Biochemist: The target is a DUF2188 domain-containing protein from Caulobacterales: MDVEKPTAMQIIVAWRDNKWVVLRNTTEVGAYAYRMHAMDMARTLSAEAQADGLECYMLVREQNGRWEEYPCPKP

The starting nanobody, numbered sequentially like the target, is: EVQLVESGGGLVQPGRSLTLSCAASGFTVSTSLSGWYRQAPGKQRELVAAIVEDLIIYADSVKGRFTISRDNAKNSIYLQMNSLRPEDTALYYCAALPDTPGLGTYWGQGTQVTVSS

The two are predicted to dock like this:
Amino acid sequence: MDVEKPTAMQIIVAWRDNKWVVLRNTTEVGAYAYRMHAMDMARTLSAEAQADGLECYMLVREQNGRWEEYPCPKP
Amino acid sequence: EVQLVESGGGLVQPGRSLTLSCAASGFTVSTSLSGWYRQAPGKQRELVAAIVEDLIIYADSVKGRFTISRDNAKNSIYLQMNSLRPEDTALYYCAALPDTPGLGTYWGQGTQVTVSS
């Protein structure tokens, strides 16, 4: 399927429904029992965004329900 | 039943302003991750602005020109778009990830914004 590259990537890591869900933009790409595994997926997505020269935005919803913005790794 | 309804799009000249509205039903926007996304012809949908609690993010291309806001009493989110440019032309979508267990991400049907001289 022919799609243009996105100009920005939004990565969401959220505790919901007793699991860590990872969304790329608004599409779920994985669900994990442990935060560390969800964060590993988020780092993989961040590396993709940076390799493609995209803006990267990362939001995390912790188990206490609080949302936090995390920096995406930059070259 | 969850529903998001966008309004406020239209045809405007460069440099003008528009306000988009997104009315939500079936969930509470005050506790949801909500935002505006846009899709121009031939391009993928991209983030414009997002809001959750006291956290707001903007795409770099709109910073200083667009403002996202939330009205909890009307269960709505808004996008104030100032200093519009032809490259802002797109179908604008409201989207939300409710804080309600079992619900996923919901999208509106979109409202067209066209900036042309």

Structural biologist: All structures here are modeled, so every effect on binding is a prediction, not a measurement.

Biochemist: The first trial is p.Ile57Met, in the binder's CDR2, where isoleucine rests against target Tyr57, Leu59 and Glu69. What happens to binding?

Structural biologist: Predicted binding stays about the same. Methionine keeps target Tyr57 and Leu59 and trades Glu69 for Gln10, apparently an even exchange. The starting design remains the baseline.

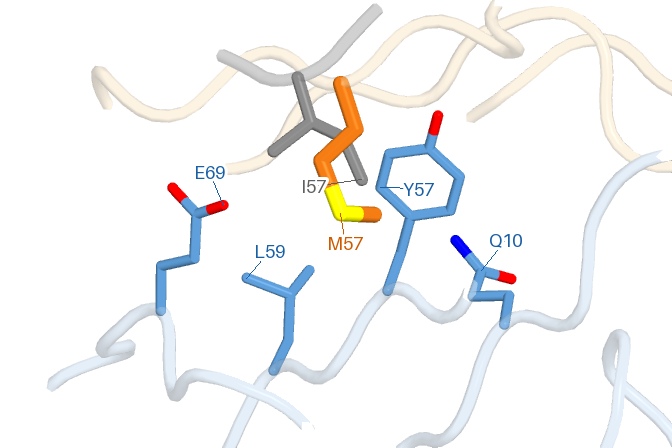
p.Ile57Met beside target Gln10, Tyr57, Leu59 and Glu69, with the old side chain gray, the new orange and target residues blue. Here and below, any dashes link polar atoms that lie close in one sampled model; only those that persist from model to model count as bonds in the text.

Biochemist: Binder Ala59 grazes target Glu55 and Tyr57. In CDR3, Thr100 brushes target Arg16, and binder Leu103 makes a backbone hydrogen bond to it. Would p.Ala59Thr, p.Thr100Val and p.Leu103Phe together help or hurt?

Structural biologist: They are predicted to help, and become the baseline. Thr59 also brushes target Ala8, Val100 has no stable contact, and Phe103 keeps the bond. Binder Glu53 gains a hydrogen bond to target Trp67's backbone, while other contacts come and go. No single substitution can take credit.

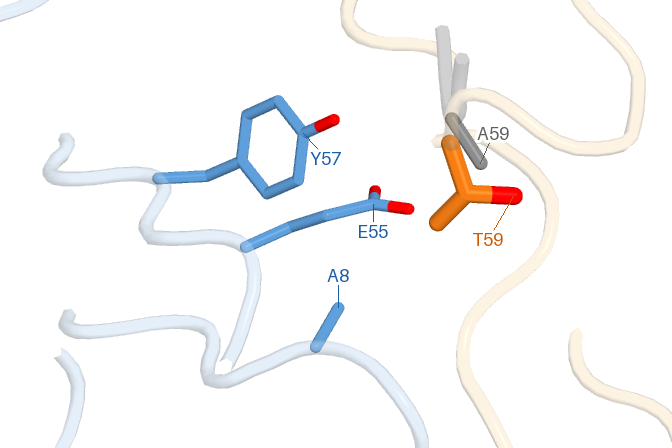
p.Ala59Thr beside target Ala8, Glu55 and Tyr57.

Biochemist: In CDR3, Thr105 hydrogen-bonds to target Thr26's backbone. With p.Thr105His, does the binder become less sticky?

Structural biologist: Yes, less sticky in the model. Histidine only skims target Ile12, Arg16 and Leu23, which seems not to repay the lost bond in this design.

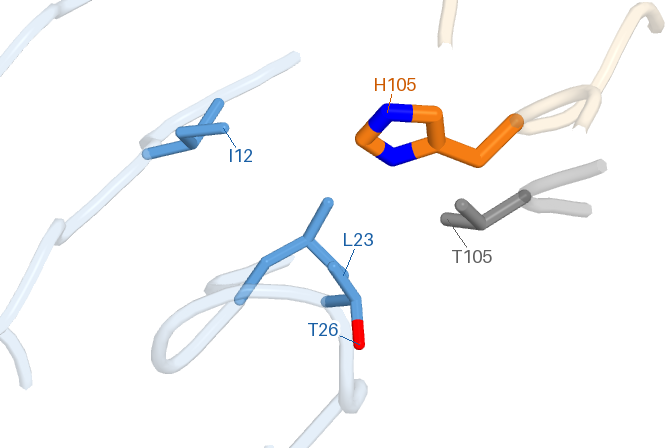
p.Thr105His beside target Ile12, Leu23 and Thr26.

Biochemist: Binder Thr59 lightly touches target Ala8, Glu55 and Tyr57, and CDR3's Gly104 grazes target Arg16. Which way do p.Thr59Ala and p.Gly104Ile shift affinity?

Structural biologist: Downward; predicted affinity drops. Ala59 just brushes target Tyr57, and Ile104 finds no lasting partner. Binder Gly102 and Phe103 lose backbone hydrogen bonds to target Asp17 and Arg16, though other bonds form. Replacing flexible glycine may reshape the loop, but neither substitution is isolated.

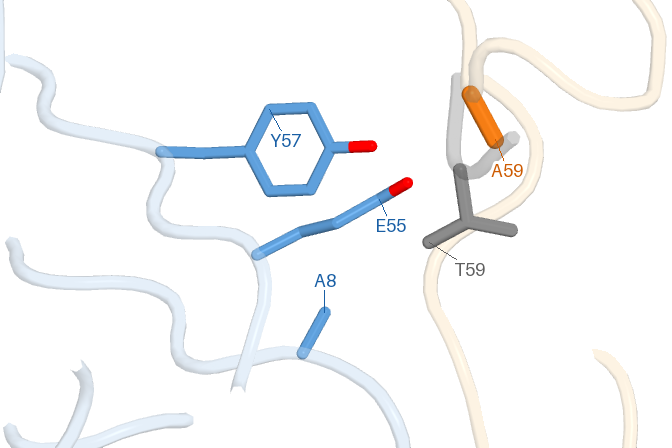
p.Thr59Ala beside target Ala8, Glu55 and Tyr57.

Biochemist: CDR2's Leu55 lies against target Trp67 and Glu68. Does p.Leu55Glu improve complementarity?

Structural biologist: No, predicted binding worsens sharply, and the binder cannot be placed reliably. Glutamate probably sacrifices nonpolar contact while bringing negative charge near target Glu68 and Glu69.

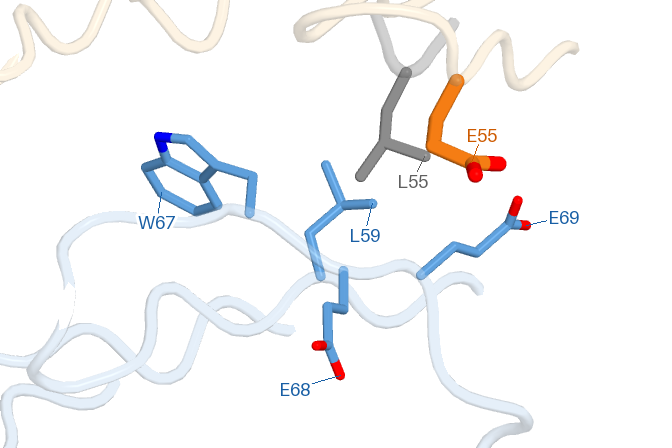
p.Leu55Glu beside target Leu59, Trp67, Glu68 and Glu69.

Biochemist: CDR3's Leu97 leans on target Arg16 and Leu23. What happens with p.Leu97Asp?

Structural biologist: Predicted binding decreases greatly, with no dependable arrangement of the complex. Despite the nearby arginine, this spot seems to need a hydrophobic side chain; a short carboxylate is costly to shield from water.

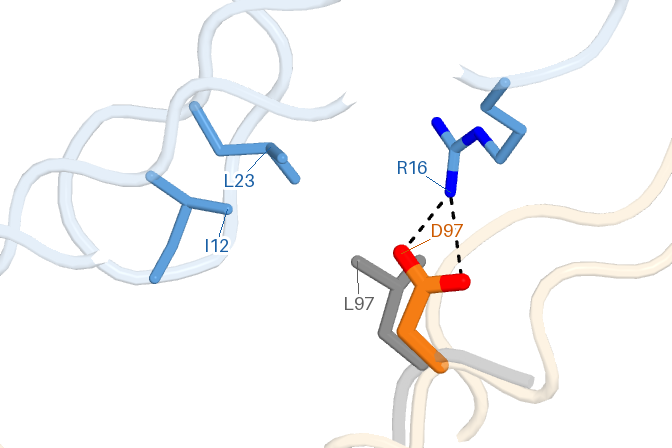
p.Leu97Asp beside target Ile12, Arg16 and Leu23.

Biochemist: Binder Ala50 and Gly104 graze target Gln10 and Arg16, respectively, and binder Tyr58 makes a backbone hydrogen bond to target Tyr57. Would p.Ala50His, p.Tyr58Ile and p.Gly104Tyr help or hurt?

Structural biologist: Hurt, by prediction. His50 meets and hydrogen-bonds to target Gln10, but Ile58 loses the backbone bond and Tyr104 holds no stable contact. Binder Glu53 also stops packing against target Trp67. The losses may outweigh the gains, though the blame cannot be divided.

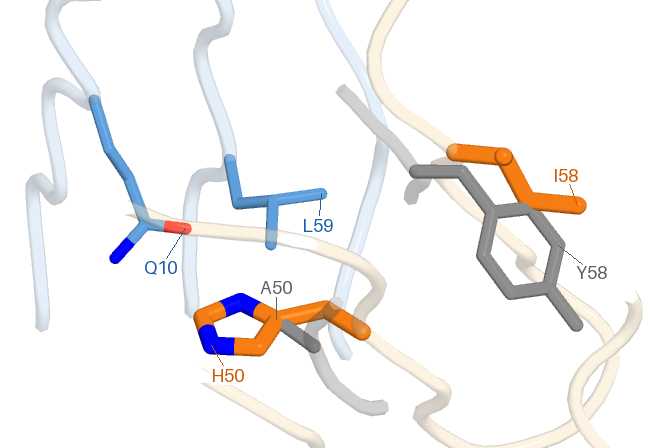
p.Ala50His and p.Tyr58Ile beside target Gln10 and Leu59.

Biochemist: CDR2's Glu53 sits against target Arg66 and Trp67, bonding to the latter's backbone, while binder Phe103 has its backbone bond to target Arg16. Do p.Glu53Tyr and p.Phe103Gln make the binder less sticky?

Structural biologist: Yes, it is predicted to be far less sticky, with no trustworthy structure to read contacts from. Losing glutamate's hydrogen bond is a plausible cause, but either substitution could contribute.

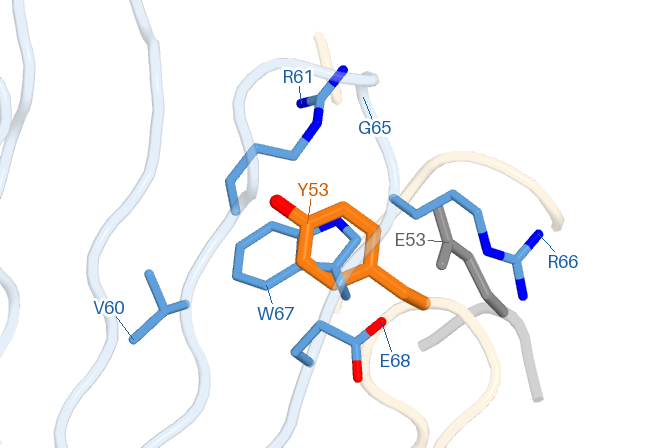
p.Glu53Tyr overlaid on the earlier design's pose, beside target Arg61, Arg66, Trp67 and Glu68.

Biochemist: Which way does affinity move if p.Glu53Val alone replaces that same glutamate?

Structural biologist: Steeply downward in the prediction, and the binder's placement is again uncertain. Changing this position is enough by itself. Valine and tyrosine both lack the carboxylate, which likely suits the target's backbone and positively charged Arg66.

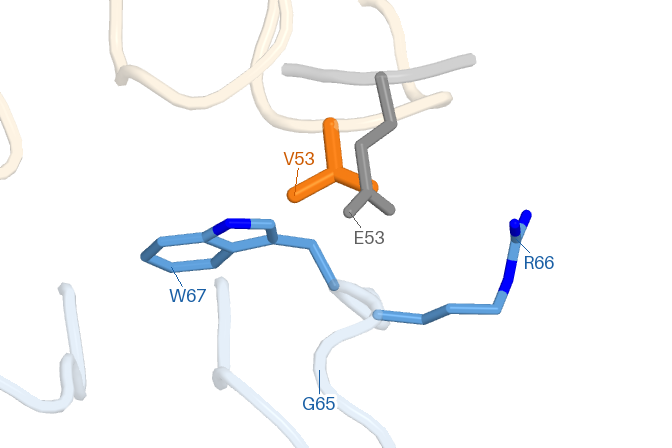
p.Glu53Val overlaid on the earlier design's pose, beside target Gly65, Arg66 and Trp67.

Biochemist: Next door, binder Val52 contacts target Trp67. Does p.Val52Trp improve the fit?

Structural biologist: No, computed binding is much worse, and no convincing complex emerges. The space beside target Trp67 probably takes a compact valine but not a bulky indole.

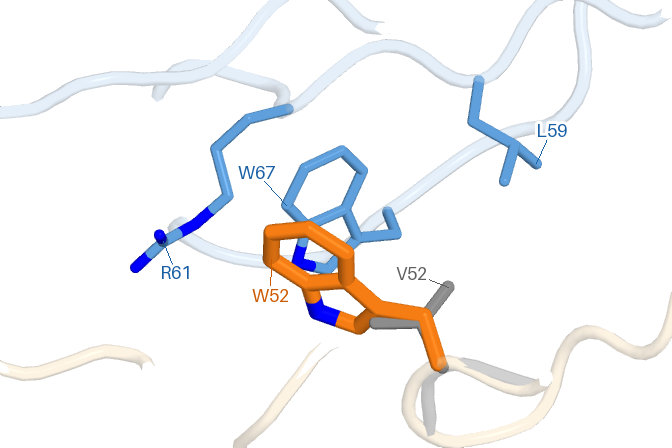
p.Val52Trp overlaid on the earlier design's pose, beside target Leu59, Arg61 and Trp67.

Biochemist: Binder Tyr58 has its backbone bond to target Tyr57, Asp99 forms a salt bridge with target Arg61, and Gly104 skims target Arg16. What happens with p.Tyr58Val, p.Asp99Trp and p.Gly104Asp?

Structural biologist: Predicted binding roughly stays put, so the baseline stands. Trp99 spreads over target Ile12, Ala14, Arg16, Arg61 and Trp67, Val58 loses the backbone bond, and Asp104 has no regular partner. Broader packing may offset the lost polar contacts.

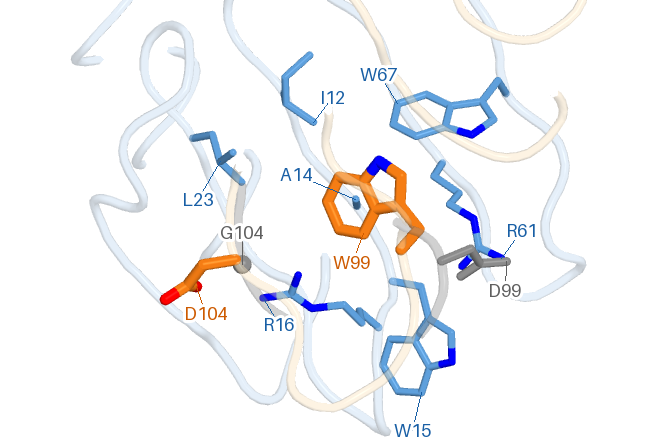
p.Asp99Trp and p.Gly104Asp beside target Ile12, Ala14, Arg16, Arg61 and Trp67.

Biochemist: Back at binder Leu55, against target Trp67 and Glu68, would p.Leu55Ile help or hurt?

Structural biologist: It helps in the model and joins the baseline. Isoleucine keeps both contacts and adds target Leu59, so its earlier branching seems to fit this patch better. Framework Glu46 also gains contact with target Pro6 and a hydrogen bond to target Thr7.

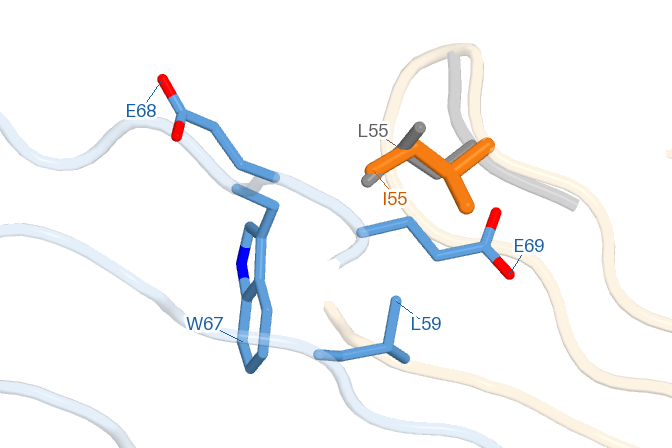
p.Leu55Ile beside target Leu59, Trp67, Glu68 and Glu69.

Biochemist: Binder Ala50 and Gly104 still graze target Gln10 and Arg16, and binder Tyr58 bonds to target Tyr57. With p.Ala50Phe, p.Tyr58Trp and p.Gly104Ala, is the binder less sticky?

Structural biologist: Yes, much less, by prediction. Phe50 presses on target Gln10, Trp58 keeps the backbone bond, and Ala104 makes no lasting contact. The framework loses hydrogen bonds to target Gln10 and Glu4, and contact with target Val3. Added bulk may displace it, though no substitution is isolated.

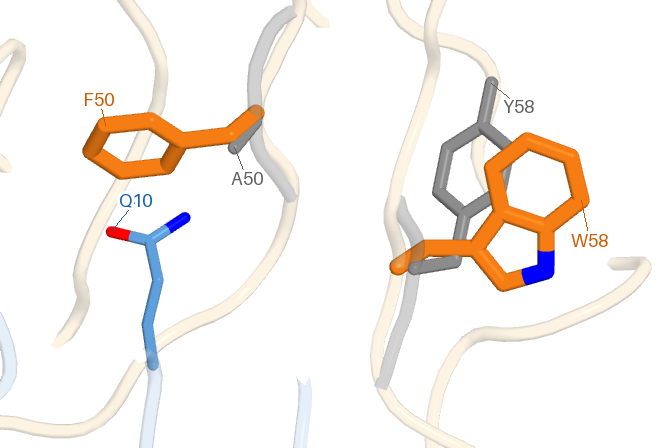
p.Tyr58Trp and p.Ala50Phe beside target Gln10.

Biochemist: Binder Ile57 rests on target Tyr57 and Leu59. Which way does p.Ile57Phe shift affinity?

Structural biologist: Downward; expected affinity falls a long way. Phenylalanine keeps target Tyr57 but loses Leu59, and binder Tyr58 loses its backbone bond. Since flexible methionine is tolerated in the starting design, the rigid ring's shape is the likely problem.

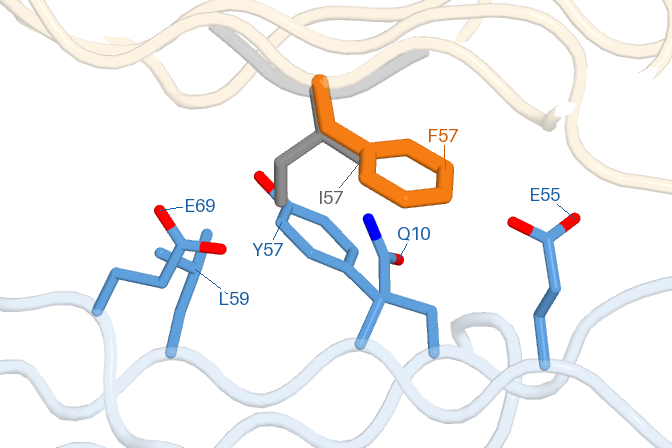
p.Ile57Phe beside target Gln10, Glu55, Tyr57, Leu59 and Glu69.

Biochemist: Binder Thr105 touches target Thr26 and hydrogen-bonds to its backbone. Does p.Thr105Arg improve complementarity?

Structural biologist: No, modeled binding worsens greatly. Arginine forms a salt bridge with target Glu69, but the binder sits differently, suggesting that the long, charged side chain fits the original arrangement poorly.

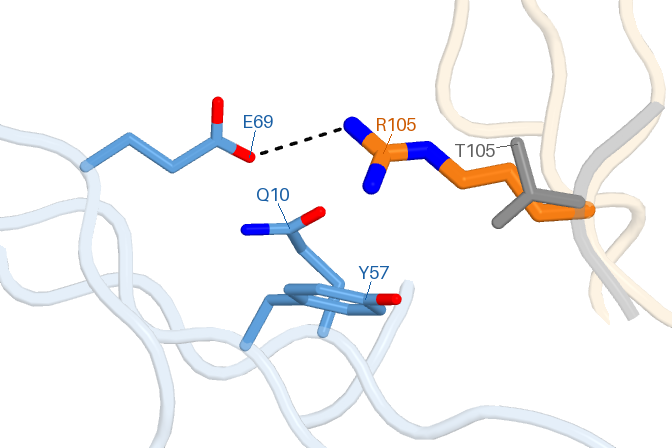
p.Thr105Arg beside target Gln10, Tyr57 and Glu69, with the old binder overlaid on the new pose.

Biochemist: With binder Gly104 brushing target Arg16 and Thr105 bonded to target Thr26, what happens on introducing p.Gly104Lys and p.Thr105His?

Structural biologist: Predicted binding increases greatly, making this the baseline. His105 lies against target Thr26 without the hydrogen bond, and Lys104 has no persistent contact. Binder Asp99 gains a salt bridge with target Arg16, and binder Glu53 and Ile55 gain packing against target Arg66 and Glu69, respectively, while framework Tyr37 loses its bond to target Gln10. Histidine alone is unfavorable on an earlier baseline, so lysine may reposition the loop, but the contacts do not fully explain the gain.

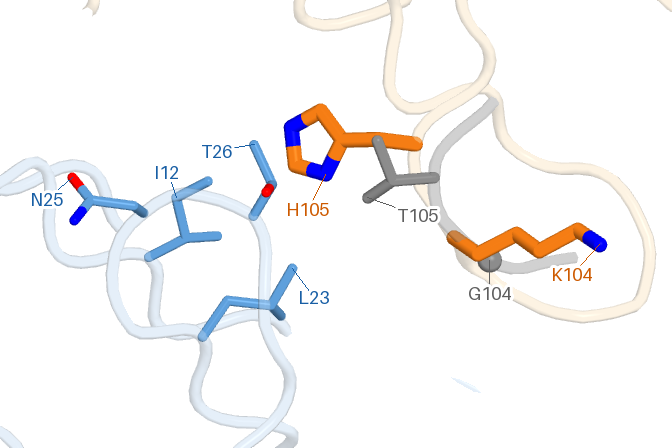
p.Thr105His and p.Gly104Lys beside target Ile12, Leu23, Asn25 and Thr26.

Biochemist: Which design is best overall?

Structural biologist: The one carrying p.Leu55Ile, p.Ala59Thr, p.Thr100Val, p.Leu103Phe, p.Gly104Lys and p.Thr105His. It has a confidently modeled interface and is predicted to bind far better than the start: EVQLVESGGGLVQPGRSLTLSCAASGFTVSTSLSGWYRQAPGKQRELVAAIVEDIIIYTDSVKGRFTISRDNAKNSIYLQMNSLRPEDTALYYCAALPDVPGFKHYWGQGTQVTVSS

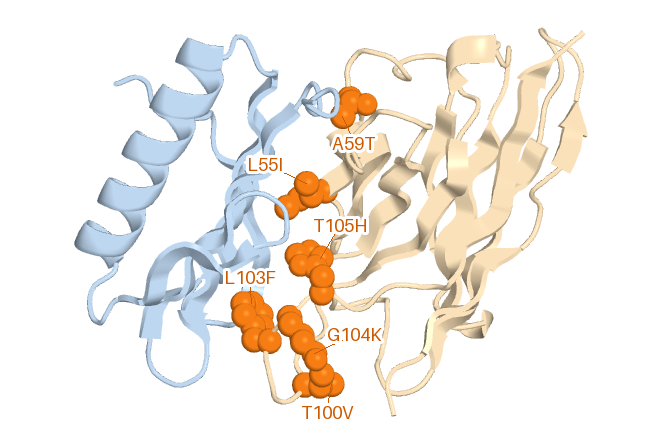
The final complex, with the target pale blue, the binder pale orange and side chains differing from the start as orange spheres.

Biochemist: So what does this target want from a binder?

Structural biologist: The predictions favor aliphatic side chains in CDR2, namely Val52, Ile55 and Ile57, over the target's strand residues Tyr57, Leu59 and Trp67, with binder Glu53 pairing with target Arg66 and Trp67's backbone. In CDR3, they favor hydrophobic Leu97 and the Lys104 and His105 pair. Binder Phe103 covers target Ala14, Arg16 and Val21, and binder Asp99 bridges target Arg16 and Arg61, though tryptophan there is tolerated in one combination. The framework adds contacts with the target's N-terminal loop and Thr26.

In the binder, the predictions disfavor acids at 55 or 97, aromatic rings at 52 or 57, losing Glu53, and arginine at 105. Rings at 50 are also suspect, although they appear only alongside other substitutions.